Recognition of a Phage Pentapeptide Repeat by a Nanobody

The target was a pentapeptide repeat sequence from an uncultured Caudovirales phage: MIINGLEIRPRADLTGADLTGADLTGADLFGADLTGANLTRADLTGADLRGADLFGADLTRANLTRANLTRANLTRANLTGARASATTQWPTDLLAALGVVIR

The starting binder was a 124-residue nanobody: QVQLVESGGGLVQAGGSLTLSCVASGRTFSIDAMGWFRQAPGKEREFVAAIDLSDGSTNYADSVKGRFTISRDDAKNTVYLQMNSLKPEETAVYYCAAISVLRGSDDFILSLYWGQGTQVTVSS

The predicted pose of the binder on its target:
């Protein structure tokens, strides 16, 4: 999968990448480096983000429905207005915090 | 949107105490919960504590139960983490986070906000 000349694959180096509005539905981003990436309005429906580094990434209004974020690093990520579902899989520590409001 | 500013980190001897503060500003009426995470060098980030701002319900990591207390001051839009009996292995950057959730029937809209982090160093 190639988006804006970027190779979308496991362990890809996507540091600072501009993926605004990208169709990443079902993308395989296992262990990818997405540090500081712009994923504003990206469609990540069903994407595999296990172990991805999303530190400081902008996920504003991204669609995370059915995405697998297990072991992803979401520290400092902007998740303002992101869409999720009951089947979205979160890192364990974030799920512990989310469980306070999503009971 | 929402901005979070942590303070209160520093150097403390093992067995000592610190109080961390996190001040929220901006559109704070939409925040449903606030909490604390920490990350030591070379380790994965871990959950520490969270509080529901509507009903005061709390959750703590097992490793801190009985020693740490999360509390709030709604008039100041501030959440505190009282850390007692600190251990050297609790040396880390501590991050404040805030959560806003708007639930639909099959989905929800999540907003997650982070502070810049504050260093806590526990000397042995």
């Amino acid at each position: 999968m190639i988006i804006n000349g970027l190779e979308i694959r496991p362990r890809a180096d996507l540091t600072g990448a501009d993926l605004t509005g990208a169709d990443l539905t079902g993308a395989d981003l296992f262990g990818a480096d997405l540090t500081g990436a712009n994923l504003t309005r990206a469609d990540l429906t069903g994407a595999d983000l296990r172990g991805a580094d999303l530190f400081g990434a902008d996920l504003t209004r991204a669609n995370l429905t059915r995405a697998n974020l297990t072991r992803a690093n979401l520290t400092r990520a902007n998740l303002t207005g992101a869409r999720a579902s009951a089947t979205t899989q979160w890192p364990t520590d974030l799920l512990a915090a989310l469980g306070v409001v999503i009971r | 949107q929402v901005q979070l500013v942590e303070s209160g980190g520093g150097l403390v001897q093992a067995g000592g105490s610190l109080t961390l503060s996190c001040v929220a500003s901006g559109r704070t009426f939409s925040i449903d919960a606030m909490g604390w995470f920490r990350q030591a060098p070379g380790k994965e980030r871990e959950f520490v504590a969270a509080i529901d701002l509507s009903d005061g319900s709390t959750n703590y990591a097992d490793s801190v139960k009985g020693r740490f207390t999360i509390s709030r001051d709604d008039a100041k839009n501030t959440v505190y983490l009282q850390m007692n009996s600190l251990k050297p292995e609790e040396t880390a950057v501590y991050y404040c986070a805030a959560i806003s959730v708007l639930r639909g029937s099959d989905d929800f809209i999540l907003s997650l906000y982070w502070g810049q982090g504050t260093q806590v160093t526990v000397s042995s």

The site lay toward the target's C-terminus, spanning a strand (G81 to A84), a helical stretch (D93 to V101) and neighboring loops. The nanobody's CDR3 hydrogen-bonded to the strand, while its framework residues F37 and F47 rested on the helix. Residues are numbered sequentially along each chain, without an antibody numbering scheme. Every structure here was modeled, so each effect on binding should be read as a prediction, not a measurement. Each design made replacements in the binder that was best so far, called the incumbent.

The first design combined S111Q and L112V in CDR3. S111 had hydrogen-bonded to the backbone of target G81, and L112 had lain against target L79 and L94. For this variant, the predicted affinity declined steeply. No reliable bound arrangement emerged. The shorter valine may have fallen short of the target's leucines, or glutamine may have fitted poorly beside the strand.

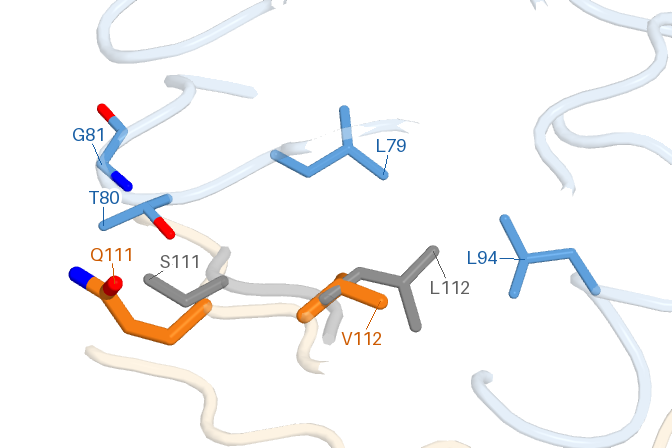
S111Q and L112V near target L79, T80, G81 and L94, with old side chains gray, new ones orange and target residues blue. In every panel, a dashed line is a polar contact in that particular model; the text counts only contacts that most of the models share.

Next came F108W with L112E. Binder F108 had formed a backbone hydrogen bond with target A84 and packed against A84, S85 and I102, while L112 met the two leucines. The computed effect on binding was strongly negative, and the binder's placement became uncertain. Burying a carboxylate among leucines is costly, though the bulkier tryptophan could also have contributed.

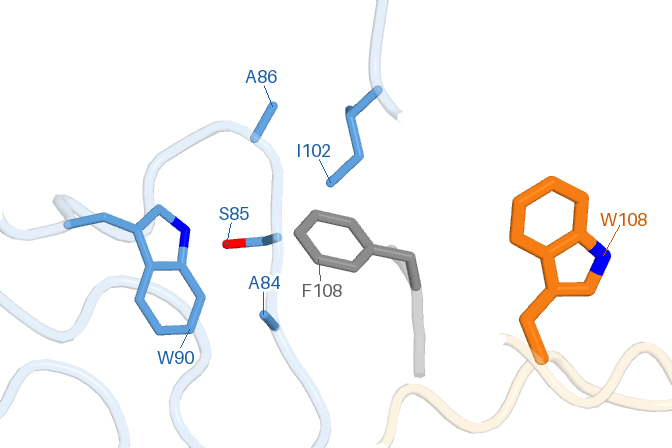
F108W overlaid on the incumbent's pose, near target A84, S85, W90 and I102.

L112N then altered only the side chain facing target L79 and L94. Set against the incumbent, this variant was predicted to be a far weaker binder, and it lacked a dependable pose. Asparagine is near leucine in size but polar, which suggested that this patch needed a nonpolar partner.

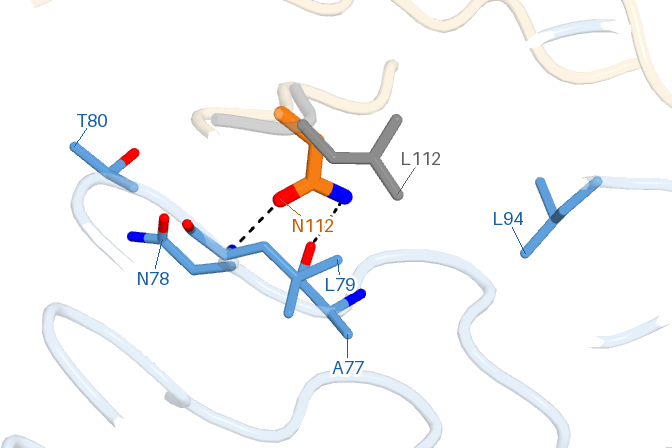
L112N beside target L79, T80 and L94.

Another design paired R103S and L110S. The binder's R103 had only grazed target V101 and I102, whereas L110 had made backbone hydrogen bonds with target G81 and A82 and packed against W90 and L98. With both serines, modeled binding came out weaker than the incumbent's, and the complex could not be confidently placed. Lost hydrophobic bulk at 110 seemed the likelier cause, but neither replacement was tested alone.

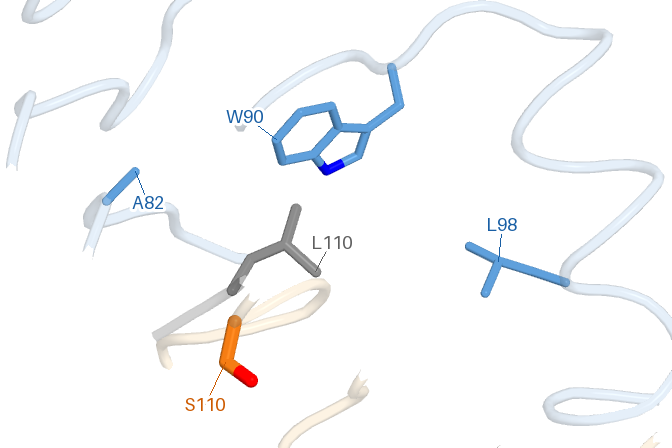
L110S near target A82, W90 and L98.

L53W changed a CDR2 residue that had no consistent contact with the target. The binder's predicted hold was essentially unchanged. Tryptophan made no lasting contact either, so its larger surface presumably had nothing to cover.

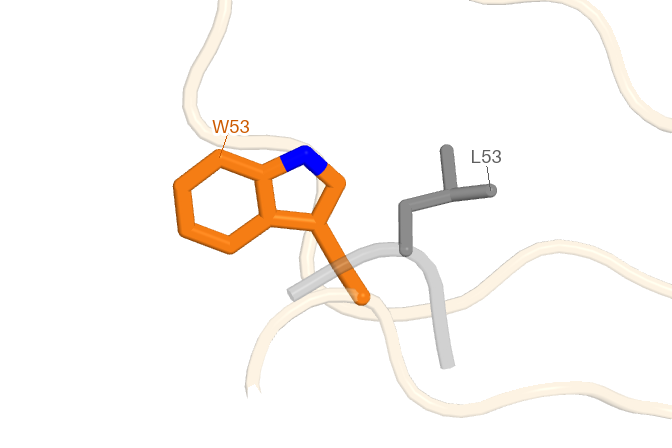
L53W, with no target residue close enough to be drawn.

D55Y, at another CDR2 position then lacking stable contact, was combined with L110M, at the leucine touching target W90 and L98. Binding was expected to be on par with the incumbent's. Y55 stayed clear of the target, and M110 kept the backbone bonds and the W90 contact but lost L98. A flexible hydrophobic chain apparently served about as well as leucine.

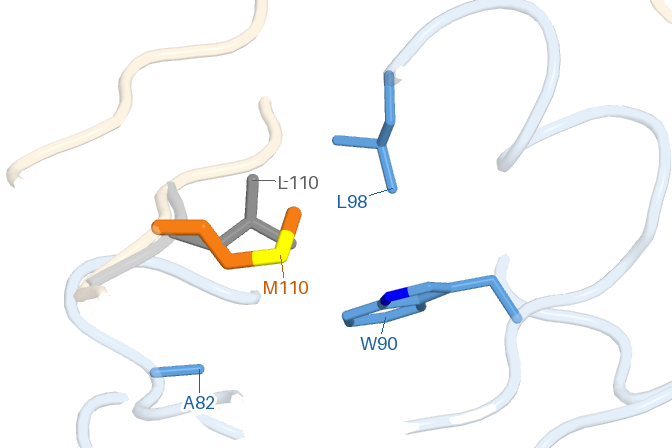
L110M near target A82, W90 and L98.

F108L removed the binder's ring from target A84, S85 and I102. The predicted affinity held steady. Leucine retained its backbone bond and packing with A84 but gave up the other contacts, while binder W114 gained a hydrogen bond to the backbone of target A77. The ring thus appeared dispensable, perhaps because the backbone pairing mattered more.

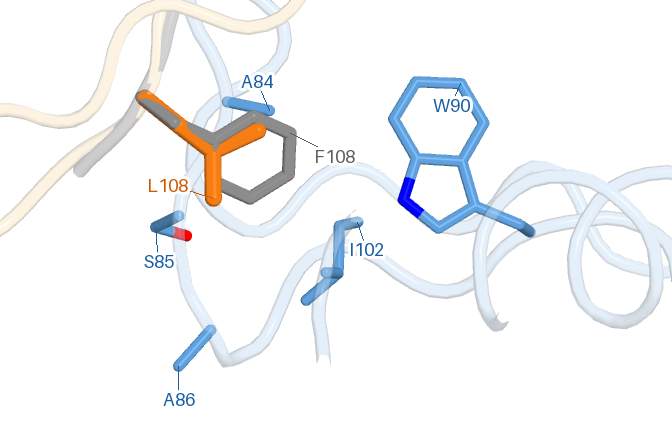
F108L near target A84, S85 and I102.

D106W and L112R were tried together. Binder D106 had lightly brushed target S85 and A86, and L112 had sat against L79 and L94. The modeled effect on binding was severely negative, with no trustworthy pose. A charge facing the leucines was the probable obstacle, although the tryptophan's share could not be separated.

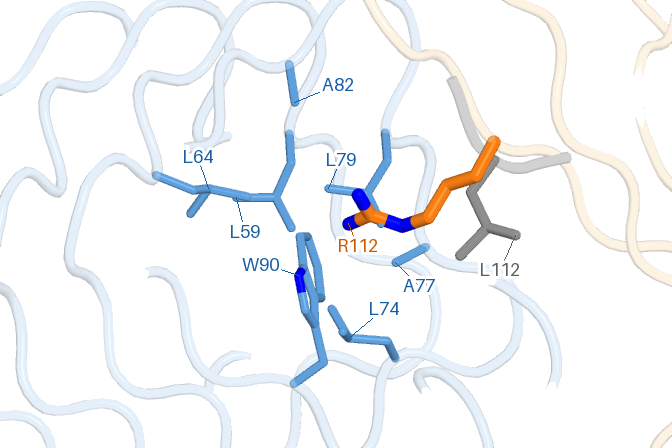
L112R overlaid on the incumbent's pose, near target L74, L79, A82 and W90.

L112F put an aromatic ring in place of the leucine touching target L79 and L94. Compared with the incumbent, the variant was predicted to be a much stronger binder, and it became the new incumbent. F112 kept both contacts and also reached target L98, while binder L110 lost L98 and binder D32 lost its packing on target V101. The larger nonpolar side chain probably filled the space among the three leucines more completely.

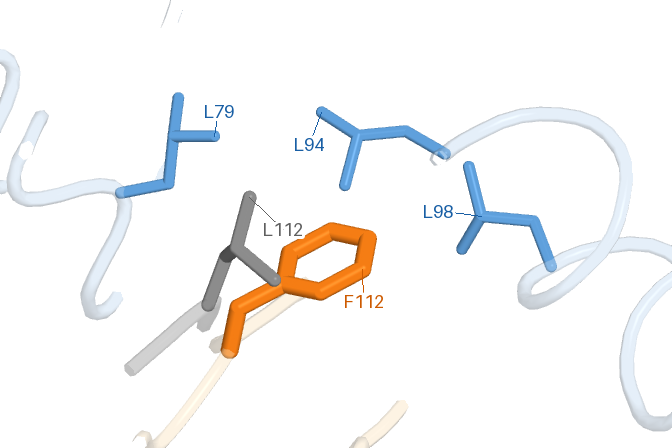
L112F with target L79, L94 and L98.

On this background, A33R in CDR1 was paired with D52R in CDR2. A33 had scarcely reached target V100 and V101, and D52 had formed a salt bridge with target R103. With the two arginines, computed binding came out far weaker than the incumbent's. R33 packed against both valines, but R52 only skimmed V100, and the salt bridges from binder positions 52 and 55 to target R103 disappeared. Binder A50 and V101 also lost their packing on target V100 and I102, respectively. Charge repulsion and crowding were both plausible causes.

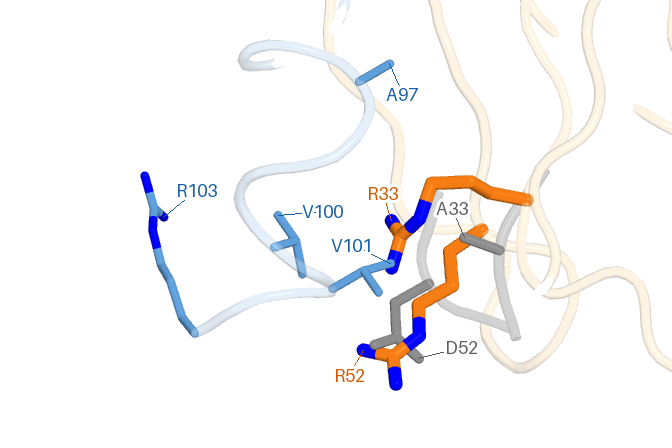
A33R and D52R near target A97, V100, V101 and R103.

F112K exchanged the ring among target L79, L94 and L98 for lysine. The binder's predicted hold loosened greatly, and no convincing pose remained. Lysine's hydrocarbon stem evidently could not make up for the lost ring and a charged tip in nonpolar surroundings.

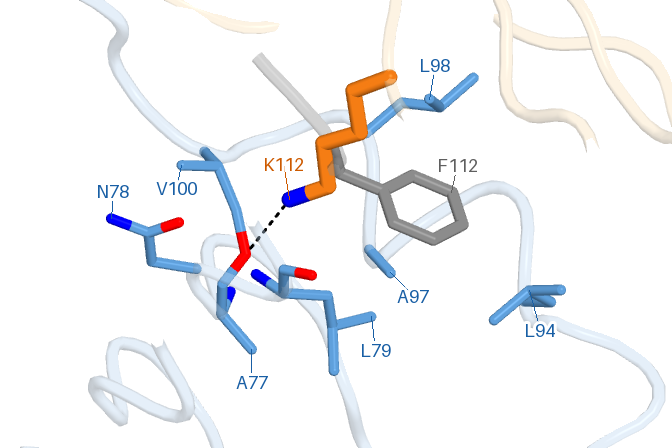
F112K near target L79, L94 and L98.

S111T added a methyl group to the binder serine that touched target T80 and hydrogen-bonded to the G81 backbone. Binding was expected to be weaker than the incumbent's. Threonine preserved both interactions, and binder R45 and L110 even gained packing on target T75 and L98, respectively. The contacts did not explain the decline.

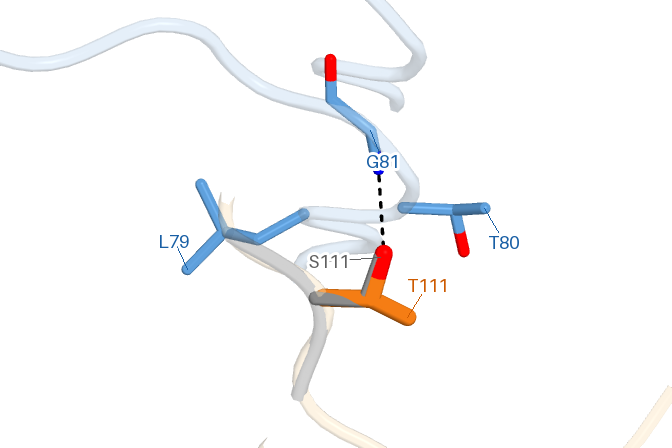
S111T beside target L79, T80 and G81.

D107G removed the CDR3 side chain that lay against target R83 and formed a salt bridge with it. For this variant, the predicted affinity declined. Glycine made only glancing contact with target A84 and S85, though binder R45 gained a hydrogen bond to target T75. The lost charge pair was the likely cause, possibly compounded by a more flexible loop.

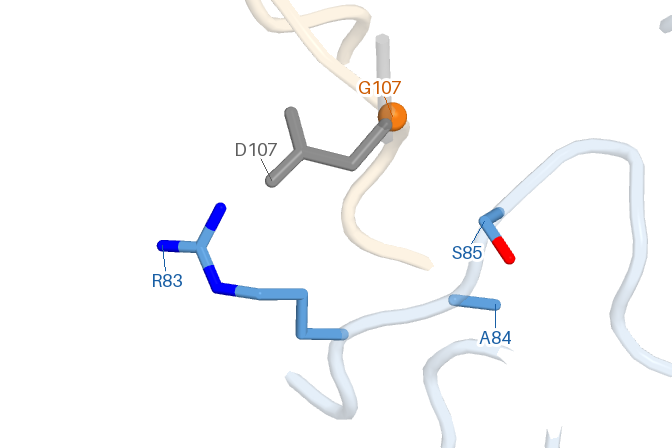
D107G near target R83, A84 and S85.

D107W was then combined with S111T, altering the binder's partners for target R83 and for T80 and G81. The computed effect on binding was strongly negative. W107 packed against R83 without a salt bridge, and T111 kept serine's contacts. Binder F108 shifted its packing from target A84 to A86, and binder V101 lost target I102. Since S111T alone had cost less, tryptophan probably added to the penalty by failing to replace the charge pair.

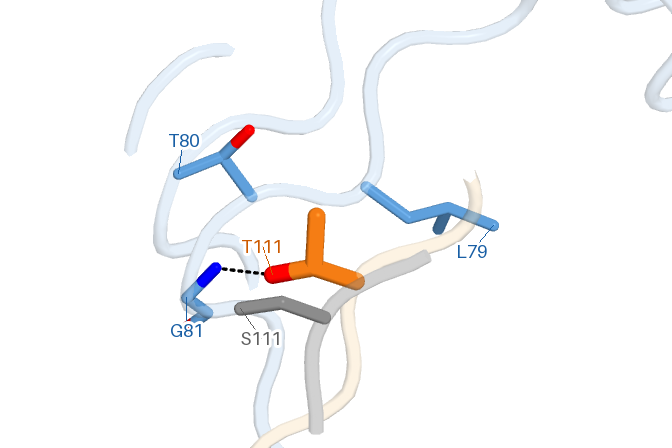
S111T, from the design also carrying D107W, beside target L79, T80 and G81.

D32N in CDR1 was tried with L53W in CDR2. In the incumbent, D32 made only marginal contact with target V101, and L53 had no stable partner. Set against it, the variant was predicted to be a stronger binder, and both replacements were carried forward. N32 packed against target V101, while W53 remained out of contact. A neutral amide may have settled beside valine more readily than a carboxylate. The earlier neutral result for L53W also pointed toward D32N, but that test had used a different background, and D32N was never tried alone.

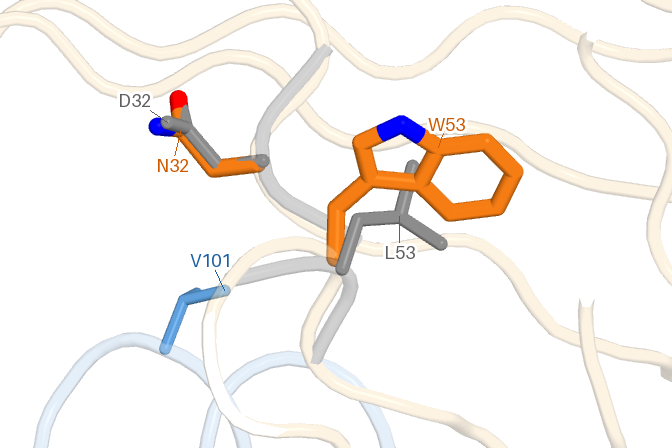
D32N and L53W, with target V101.

T58M in CDR2 was paired with I109V in CDR3. T58 had just reached target V100, and I109 had packed against target G81 and R83. Modeled binding came out about equal to the incumbent's, and neither replacement was kept. M58 remained peripheral, and V109 retained G81 but lost R83, suggesting that this bit of packing contributed little.

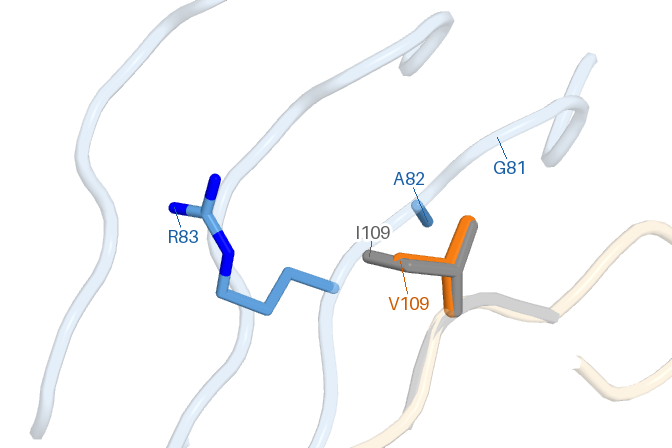
I109V near target G81, A82 and R83.

The best design overall carried D32N, L53W and L112F. It had a confidently modeled interface and was predicted to bind far better than the starting nanobody: QVQLVESGGGLVQAGGSLTLSCVASGRTFSINAMGWFRQAPGKEREFVAAIDWSDGSTNYADSVKGRFTISRDDAKNTVYLQMNSLKPEETAVYYCAAISVLRGSDDFILSFYWGQGTQVTVSS

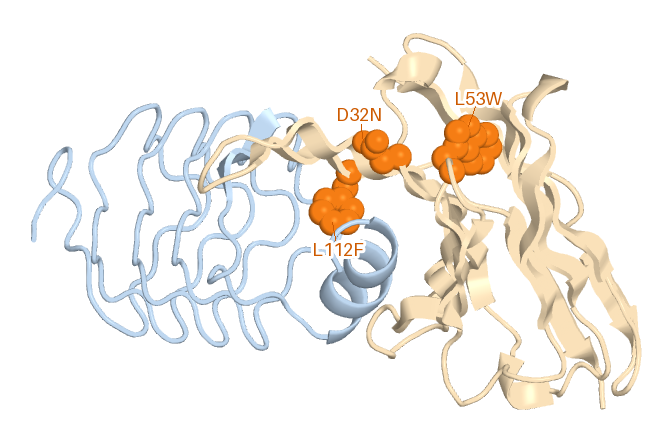
The final complex, with the target pale blue, the binder pale orange and side chains differing from the start as orange spheres.

Above all, the predictions favored a large nonpolar side chain at binder position 112, where phenylalanine met target L79, L94 and L98. Every design with a polar, charged or smaller residue there fared far worse, though only asparagine and lysine were tested alone. Along the target's strand, the models favored keeping the backbone bonds from binder positions 108 and 110, with hydrophobic side chains: phenylalanine or leucine at 108, and leucine or methionine at 110. They preferred serine to threonine at 111, and aspartate at 107 opposite target R83.

Around the helix, the favored design kept binder F37, F47 and I99 packed against the target and binder R45 paired with target D93, although these positions were never varied. The predictions supported keeping the acidic CDR2 residues near target R103, avoiding paired arginines at binder positions 33 and 52, and, tentatively, placing neutral asparagine at 32. Added bulk at positions that scarcely reached the target brought no clear predicted benefit of its own.